Nanobody design against a bacterial DUF4303 domain-containing protein

Target sequence: MEWKEVTTKIYESTKRAFGDLMHSRADEQFYAYALYTDSSAMTVVPAANSVQGLERRFTEEEDKSAASLAYYKWATSEWFYEAWQDDEFSHISDELRDYLFSSNFSDQNDEDQYRKRVLQSMIEALKKLDDEGFFGEGEAREKLVLFITLTDDDSAEAVENESAQILNSASAYEKFVGRYENAG

Starting nanobody, numbered sequentially along the chain: QVQLVESGGGLVQAGGSLRLSCAASESNFIIIGMGWFRQAPGPEREFVATIDVESGRTYYRNSVKGRFTISRDNAKNTVYLQMNNMKPEDTAVYYCAARVRKSPYSNERKTYWGQGTQVTVSS

Predicted starting complex, target first:
Amino acid sequence: MEWKEVTTKIYESTKRAFGDLMHSRADEQFYAYALYTDSSAMTVVPAANSVQGLERRFTEEEDKSAASLAYYKWATSEWFYEAWQDDEFSHISDELRDYLFSSNFSDQNDEDQYRKRVLQSMIEALKKLDDEGFFGEGEAREKLVLFITLTDDDSAEAVENESAQILNSASAYEKFVGRYENAG
Amino acid sequence: QVQLVESGGGLVQAGGSLRLSCAASESNFIIIGMGWFRQAPGPEREFVATIDVESGRTYYRNSVKGRFTISRDNAKNTVYLQMNNMKPEDTAVYYCAARVRKSPYSNERKTYWGQGTQVTVSS
């Protein structure tokens, strides 16, 4: 697997998908952008949410508790712009599935290393975009959180926290890592 | 060990349809995904379609999306591939694959393959 090429493809697809979203919803205030995969790391899927998207989704929710709000704010599966332009990523997901199913991992560490490498490529792609100013700078950037997550996996929160620490300022990360502490 | 028994391959005219099926044997292994791959003349086996057992989510190679449908019989660990509007470029040996976990407590995952079934689409 040519991991540098995988990272480049994720970067290009992310730029197109989030660039389209930013243009199409220029009147909305986005607070987070993420990439996610499944527990076997066979997909790469974009997700984003805005204050307006959160309000539209949370208005439909019967449970108005702080815990419920925190869940809808940060669970990418509930985001209004989950999987926006995900067809831009289909060729990447095809290649990941080709590689994974063609690979005979003879021990657990080899497959764990594969999953880690996919997550690293997703982080590297977002970081490259951020370094180029794609997500803005200064105060505008400080209002955004970038992170990686997993669907249907108990380690999702750990992956979110670890990636957010890499991708955001210390101040933004400190707010993010505490995102569920008031949901008692 | 998981054994995969494929059926449904053959010759079809362009624009026609075929349905492949694949049954996984009973085993102590936990099947977490099943799918279809194909290999045309050339070096590379390529992903066609998969289904995740737990979530039921399906995934398709872009070139077959809208023409092929994967489905699974939840009770029998059997997967199907309905192939419609077939084209000469769909000609390949089609392999059933099952991704398994050794036990509920194991992170080890392996892929088992069927013997393959020839699909030929004539123009």
């Amino acid at each position: 697997m040519e991991w540098k090429e995988v990272t480049t493809k994720i970067y290009e697809s992310t730029k197109r998908a989030f660039g389209d979203l930013m243009h199409s919803r220029a009147d909305e205030q986005f607070y987070a952008y993420a990439l996610y995969t499944d527990s076997s790391a066979m997909t790469v899927v974009p997700a984003a949410n805005s204050v307006q998207g959160l309000e539209r989704r949370f208005t439909e929710e019967e449970d108005k508790s702080a815990a419920s709000l925190a869940y809808y704010k940060w669970a990418t599966s509930e985001w209004f712009y989950e999987a926006w332009q995900d067809d831009e990523f289909s060729h990447i997901s095809d290649e990941l599935r080709d590689y994974l199913f063609s690979s005979n991992f003879s021990d657990q560490n080899d497959e764990d290393q594969y999953r880690k490498r996919v997550l690293q490529s997703m982080i590297e792609a977002l970081k490259k975009l951020d370094d180029e100013g794609f997500f803005g700078e200064g105060e505008a950037r400080e209002k955004l959180v970038l992170f990686i997550t997993l669907t249907d996996d108990d380690s999702a929160e750990a992956v979110e926290n670890e990636s957010a620490q890499i991708l955001n300022s210390a101040s933004a990360y400190e707010k993010f890592v505490g995102r569920y502490e008031n949901a008692g | 060990q998981v054994q995969l028994v494929e059926s449904g391959g053959g010759l079809v005219q362009a624009g026609g349809s075929l349905r492949l099926s694949c049954a996984a044997s009973e085993s102590n292994f936990i099947i977490i995904g099943m799918g279809w791959f194909r290999q045309a003349p050339g070096p590379e086996r390529e992903f066609v379609a998969t289904i995740d057992v737990e979530s039921g989510r399906t995934y398709y190679r872009n070139s077959v999306k809208g023409r092929f449908t994967i489905s699974r019989d939840n009770a029998k660990n059997t997967v199907y591939l309905q192939m419609n509007n077939m084209k000469p470029e769909d000609t390949a040996v089609y392999y059933c694959a099952a991704r398994v976990r050794k036990s509920p407590y194991s992170n080890e995952r392996k892929t088992y393959w069927g013997q393959g079934t020839q699909v030929t689409v004539s123009s």

All structures and outcomes here come from computation, and none has been measured.

Trial 1. Does changing binder tyrosine 59 to glutamine give a stronger binder than the starting design?

Prediction: Yes, stronger. The starting design has no reliable placement on the target. With glutamine in this CDR2 position it gains one, in which Gln59 hydrogen-bonds to target Asp38 and Arg97 and rests against target Met42 and Arg97. An amide both donates and accepts hydrogen bonds, which probably suits these oppositely charged neighbors. This variant becomes the baseline.

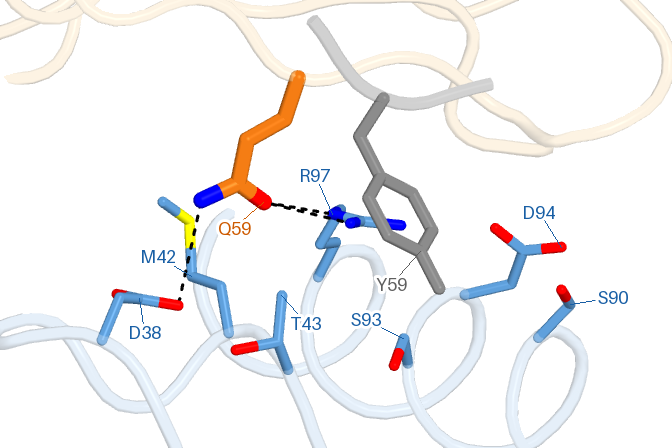
Tyrosine 59 to glutamine near target Asp38, Met42 and Arg97, with the old side chain gray, the new one orange and target residues blue. Dashes in these pictures mark polar contacts in a single prediction; the text follows the consensus of the predictions, so the two can differ.

Trial 2. Suppose binder arginine 109 is changed to alanine. Is binding expected to drop?

Prediction: Yes, sharply. In CDR3, Arg109 forms a salt bridge with target Glu111 and lies against target Phe105, to which it is also hydrogen-bonded backbone to backbone. Alanine has no polar side chain to offer the glutamate, which may be why the complex can no longer be modelled with confidence.

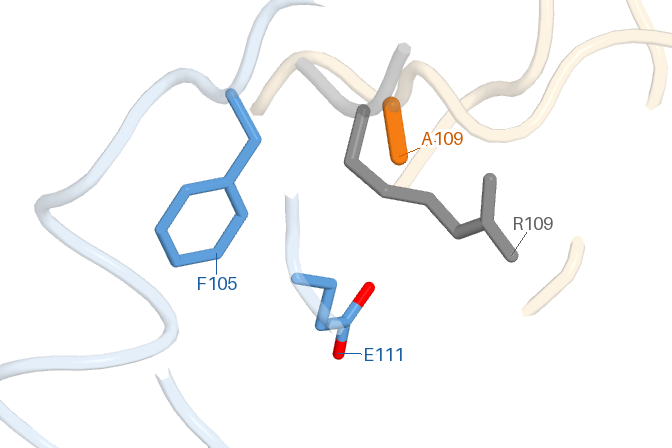
Arginine 109 to alanine, overlaid on the earlier pose beside target Phe105 and Glu111.

Trial 3. Does changing binder glutamate 108 to asparagine improve recognition of the target?

Prediction: No, recognition worsens greatly. Glu108, in CDR3, rests on target Ser106 and sits near the like charge of target Asp107. Removing that repulsion might seem helpful, yet the variant has no dependable pose. The contacts do not explain the loss.

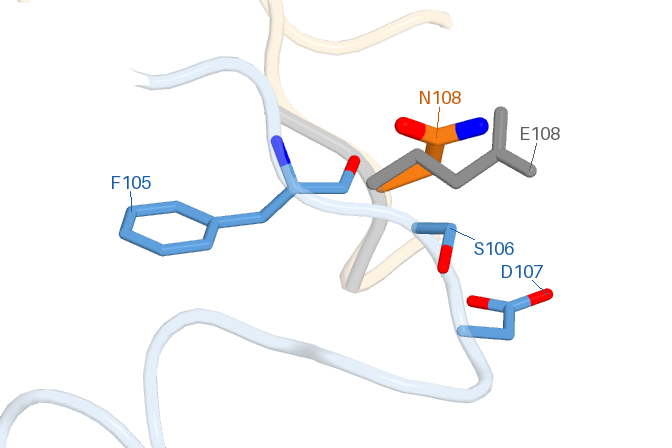
Glutamate 108 to asparagine, overlaid on the earlier pose beside target Phe105, Ser106 and Asp107.

Trial 4. How does a binder with arginine 99 to leucine, asparagine 107 to glutamine, arginine 109 to tryptophan and lysine 110 to threonine stack up against the baseline?

Prediction: Far behind it, with no trustworthy pose. All of these lie in CDR3. In the baseline, Arg99 hydrogen-bonds to the backbone of target Leu100 and Ser103, lies against target Leu100, Phe101 and Phe105, and shares target Glu111 with Arg109 as a salt-bridge partner. The backbone of binder Asn107 bonds to target Asp107, while Lys110 only grazes target Asn104. Losing the arginines is a plausible cause, but no replacement is isolated.

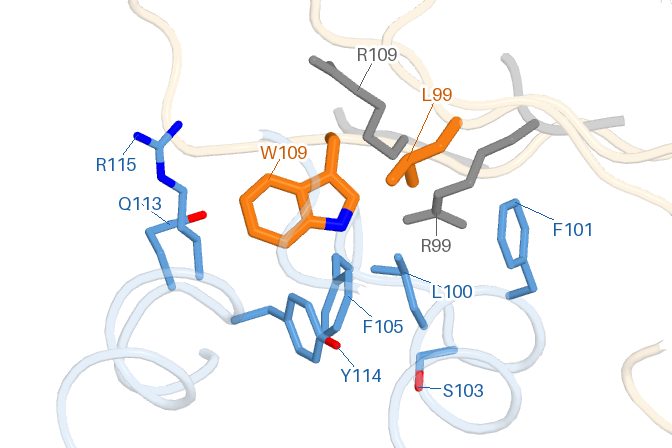
Arginine 109 to tryptophan and arginine 99 to leucine, with target residues including Leu100, Phe101 and Phe105.

Trial 5. Is a binder with arginine 57 to tryptophan, arginine 99 to tyrosine, lysine 110 to serine and threonine 111 to valine better, worse or the same for binding?

Prediction: Much worse, and its placement is uncertain. Neutral aromatics cannot reproduce the salt bridges from Arg57 in CDR2 to target Asp152 and from Arg99 to target Glu111. Valine lacks the hydroxyl with which binder Thr111 bonds to the backbone of target Phe101, and Lys110 has little contact to lose. The blame cannot be assigned to any one change.

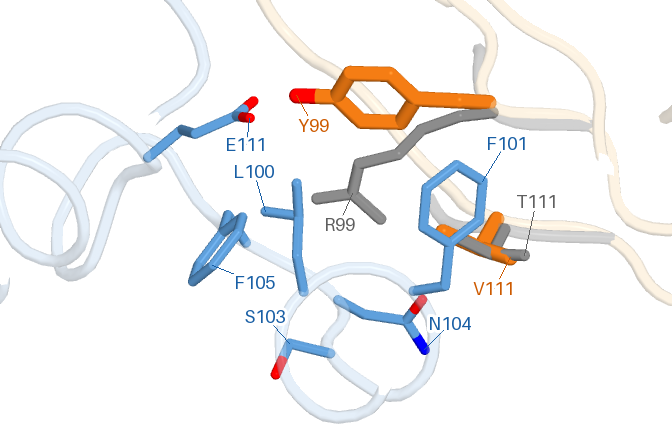
Arginine 99 to tyrosine and threonine 111 to valine, overlaid on the earlier pose near target Leu100, Phe101 and Glu111.

Trial 6. Would you expect changing binder glutamine 59 to leucine to help engage the target?

Prediction: No, it should hinder engagement severely, leaving no convincing pose. Leucine is similar in size but cannot hydrogen-bond to target Asp38 or Arg97, which suggests that filling the space is not enough. The baseline still carries only Gln59.

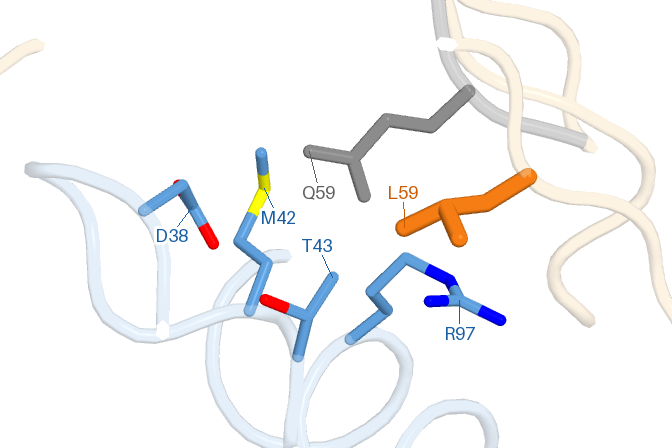
Glutamine 59 to leucine, with target Asp38, Met42, Thr43 and Arg97.

Trial 7. Does changing binder glycine 33 to glutamate give a stronger binder than the baseline?

Prediction: Yes, stronger. Gly33, in CDR1, makes no consistent contact, whereas glutamate reaches far enough to hydrogen-bond to target Ser40 and lean on target Met42. Binder Ala97 also comes to rest on target Phe101. These gains apparently outweigh the lost contacts of binder Gln59 with target Met42, binder Asn62 with target Ser90, and binder Arg99 with the backbone of target Ser103. Glu33 joins the baseline.

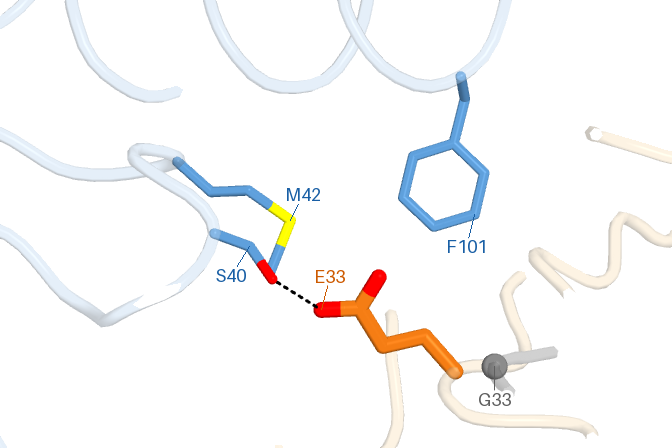
Glycine 33 to glutamate, with target Ser40, Met42 and Phe101.

Trial 8. Suppose binder arginine 99 is changed to lysine. Is binding expected to drop?

Prediction: Yes, steeply, and the pose becomes unreliable. Arg99 lies against target Leu100 and Phe101 while pairing with target Glu111. Lysine keeps the positive charge, so the site seems also to need arginine's longer reach or its flat guanidinium group.

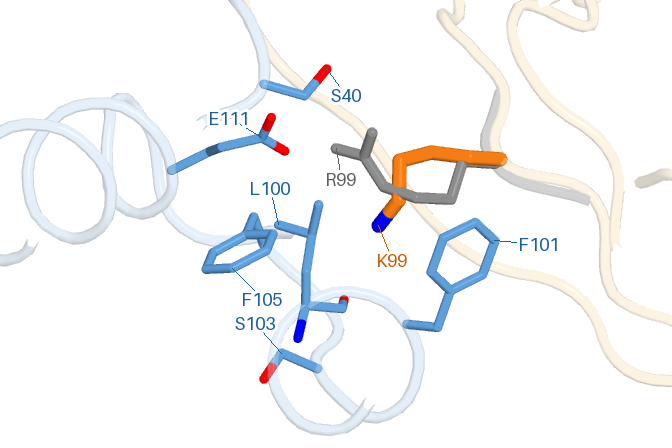
Arginine 99 to lysine, overlaid on the earlier pose near target Leu100, Phe101 and Glu111.

Trial 9. Does changing binder arginine 109 to lysine improve recognition of the target?

Prediction: No, recognition is about the same. Lysine keeps the backbone bond to target Phe105 and the packing against target Glu111. It adds a salt bridge to that glutamate, which Arg109 no longer makes in this baseline, but also approaches the positive target Arg115. Attraction and repulsion may cancel, and the baseline keeps arginine.

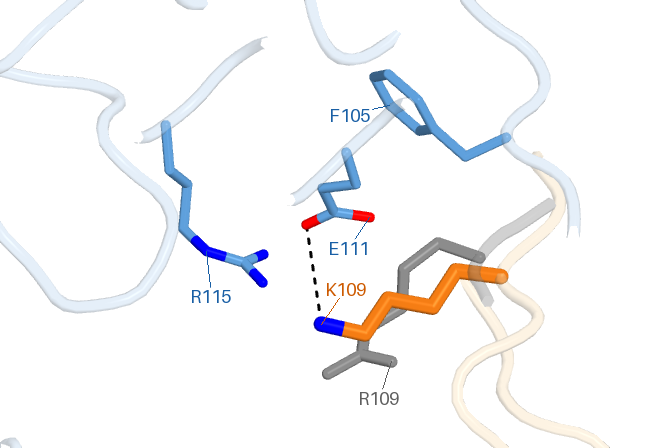
Arginine 109 to lysine, with target Phe105, Glu111 and Arg115.

Trial 10. How does a binder with glutamine 59 to tyrosine stack up against the baseline?

Prediction: Behind it. The restored ring lies against target Asp38, Thr43 and Arg97, and binder Arg57 gains contact with target Thr151, but the hydrogen bond to target Arg97 is gone. As with leucine, a well-placed polar bond appears to be worth more here than packing. Gln59 stays.

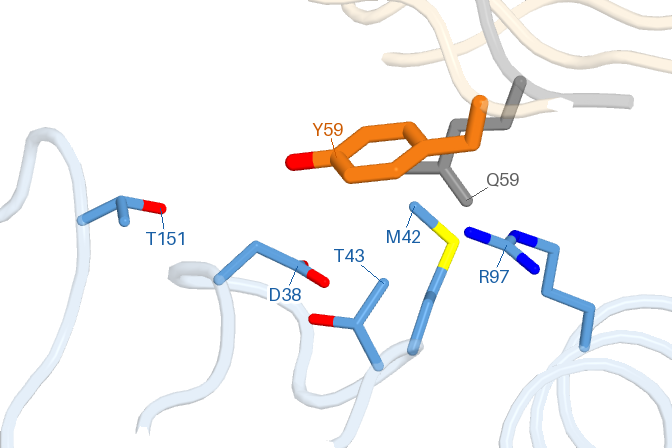
Glutamine 59 to tyrosine, with target Asp38, Met42, Thr43, Arg97 and Thr151.

Trial 11. Is a binder with glutamate 108 to histidine better, worse or the same for binding?

Prediction: Much worse, with no credible pose. Glu108 only brushes target Phe105 and Asp107, so direct contacts again offer no explanation. Since asparagine fares similarly, the glutamate may help shape the CDR3 loop.

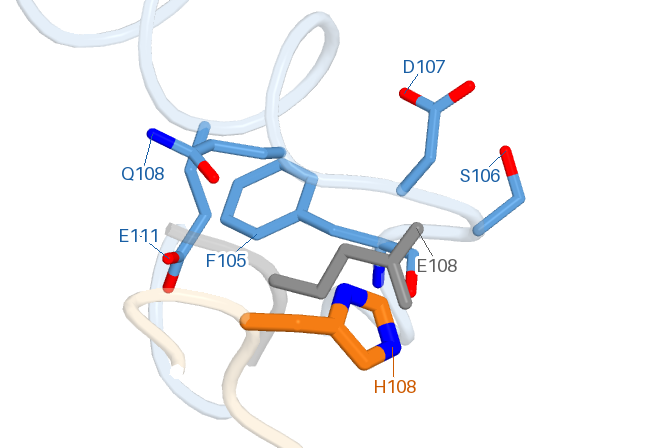
Glutamate 108 to histidine, with target residues including Phe105, Asp107 and Glu111.

Trial 12. Would you expect changing binder arginine 109 to serine to help engage the target?

Prediction: Yes, it should help. The backbone bond to target Phe105 disappears, and Ser109 instead hydrogen-bonds to target Glu111. A positive charge is evidently not required. The hydroxyl may be what separates serine from alanine, though alanine was tried on an earlier baseline. Ser109 is carried forward with Glu33 and Gln59.

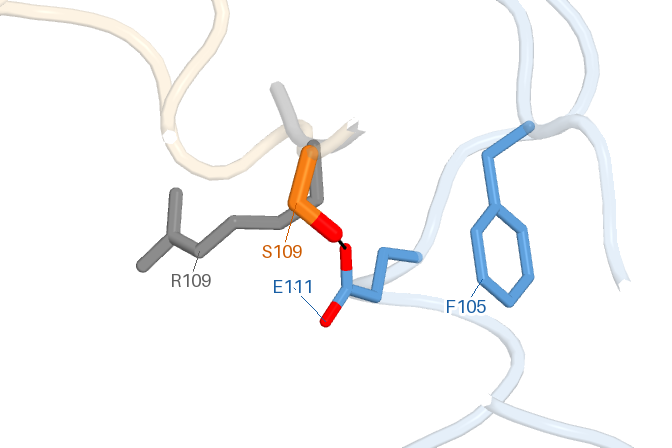
Arginine 109 to serine, with target Phe105 and Glu111.

Trial 13. Does changing binder arginine 99 to isoleucine give a stronger binder than the baseline?

Prediction: No, far weaker. Isoleucine still lies against target Leu100 and Phe101 but cannot form the salt bridge to target Glu111. Binder Glu33 also loses its bond to target Ser40, although binder Asn107 gains one to target Asp112. Taken with lysine, this suggests that neither hydrophobic contact nor charge alone can stand in for arginine.

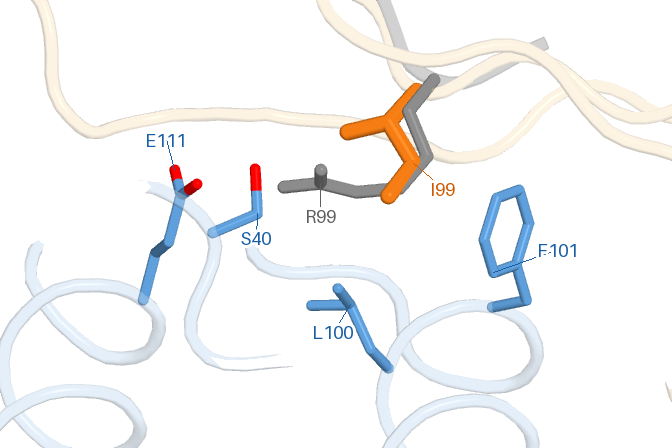
Arginine 99 to isoleucine, with target Ser40, Leu100, Phe101 and Glu111.

Trial 14. Suppose binder glutamate 33 is changed to arginine. Is binding expected to drop?

Prediction: Yes, it drops. Arginine keeps the contacts with target Ser40 and Met42, adds target Phe101 and removes the like-charge pairing with target Asp38. Binder Arg99 even gains bonds to the backbone of target Leu100 and Ser103. These apparent gains leave the decline unexplained, and Glu33 stays.

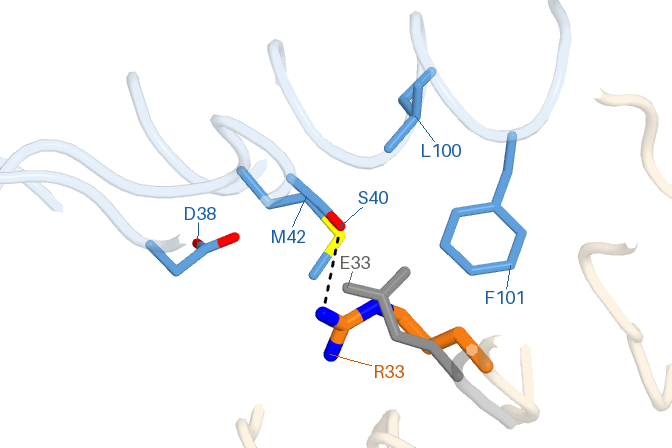
Glutamate 33 to arginine, with target Asp38, Ser40, Met42, Leu100 and Phe101.

Trial 15. Do the binder replacements glutamate 33 to leucine, serine 55 to glycine, arginine 99 to aspartate and asparagine 107 to lysine together improve recognition?

Prediction: No, recognition worsens greatly, and no firm pose emerges. Leucine cannot bond to target Ser40, and aspartate would put a negative charge where Arg99 pairs with target Glu111. Ser55, in CDR2, has no lasting contact, and Asn107 only skims target Glu111 and Arg115. Losing Arg99 could be enough, but the effects cannot be separated.

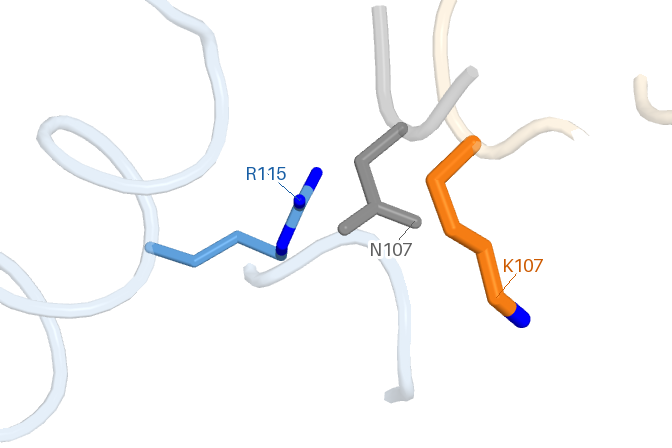
Asparagine 107 to lysine, overlaid on the earlier pose beside target Arg115.

Trial 16. How does a binder with arginine 99 to methionine, asparagine 107 to tryptophan, glutamate 108 to arginine and threonine 111 to methionine stack up against the baseline?

Prediction: Far behind it, again without a reliable placement. The new side chains cannot supply Arg99's salt bridge to target Glu111 or binder Thr111's hydrogen bond to the backbone of target Phe101. Binder Asn107 and Glu108 touch the target only lightly. Positions 99 and 108 are each sensitive when changed alone, so either or both could be responsible.

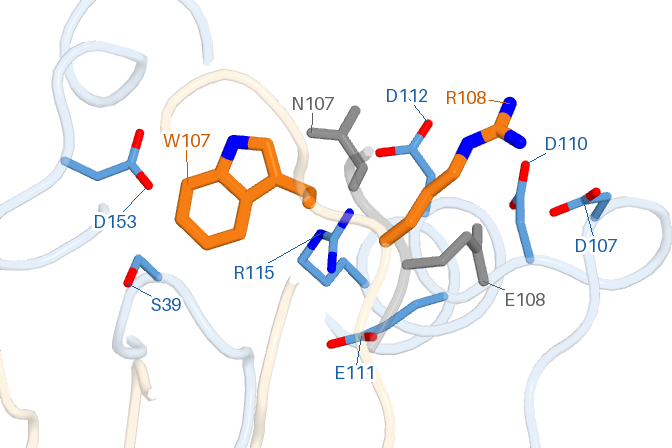
Glutamate 108 to arginine and asparagine 107 to tryptophan, overlaid on the earlier pose near target Asp107, Asp110, Glu111 and Arg115.

Trial 17. Is a binder with threonine 50 to isoleucine, aspartate 52 to glutamate, serine 109 to glycine and threonine 111 to valine better, worse or the same for binding?

Prediction: Better. In CDR2, Ile50 keeps threonine's contact with target Phe101 and adds target Met42. Binder Val111 gives up a hydrogen bond but stays against target Phe101. Gly109 bonds to target Glu111 through its backbone, with a flexibility that alanine lacks. Binder Glu108 now rests on that same glutamate, and the backbone of binder Asn107 bonds to target Arg115. Glu52 comes near the like charge of target Asp38, where Asp52 had no steady contact. A more hydrophobic setting for target Phe101 may contribute, but no single replacement can be credited. The whole set is kept.

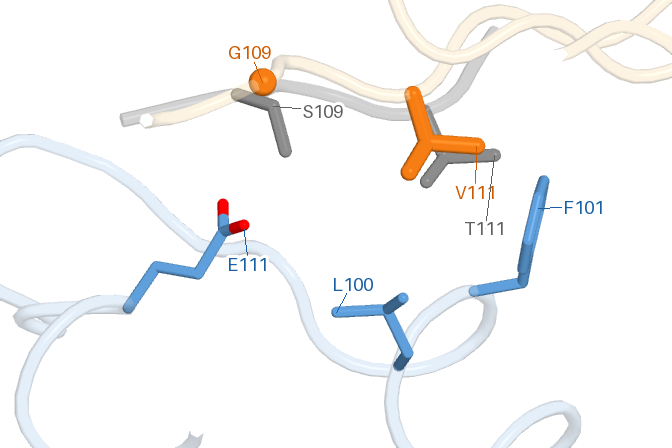
Threonine 111 to valine and serine 109 to glycine, with target Leu100, Phe101 and Glu111.

This variant is the best overall, with a confidently modelled interface and far better predicted binding than the start. It carries Glu33, Ile50, Glu52, Gln59, Gly109 and Val111.

Final sequence: QVQLVESGGGLVQAGGSLRLSCAASESNFIIIEMGWFRQAPGPEREFVAIIEVESGRTQYRNSVKGRFTISRDNAKNTVYLQMNNMKPEDTAVYYCAARVRKSPYSNEGKVYWGQGTQVTVSS

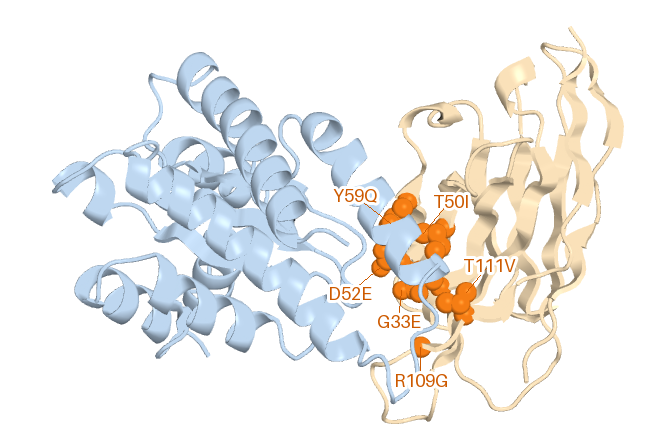
The final complex, with the target pale blue, the binder pale orange and side chains that differ from the start as orange spheres.

The predictions favor a binder that surrounds the helical target residue Phe101 with nonpolar surface, supplied here by Ile50, Ala97, Val111 and the framework residues Phe37 and Trp113. Beside it they favor arginine at binder position 99, which lies against target Leu100 and Phe101, bonds to target Ser40 and pairs with target Glu111.

Around this core, the modelled interface calls for glutamine at binder position 59 to bond with target Arg97, and glutamate at 33 to reach target Ser40 and Met42. At 109 it favors a small residue able to hydrogen-bond to target Glu111, through serine's hydroxyl or glycine's backbone. Binder Arg57, Arg61 and Lys65 form salt bridges with target Asp152, Asp94 and Asp87 respectively, although none is tested alone.

The predictions argue against replacing binder Arg99, even with lysine, and against leucine or tyrosine at 59, arginine at 33 and alanine at 109. They also favor keeping binder Glu108, a reminder that light contact or a nearby like charge does not make a residue safe to replace.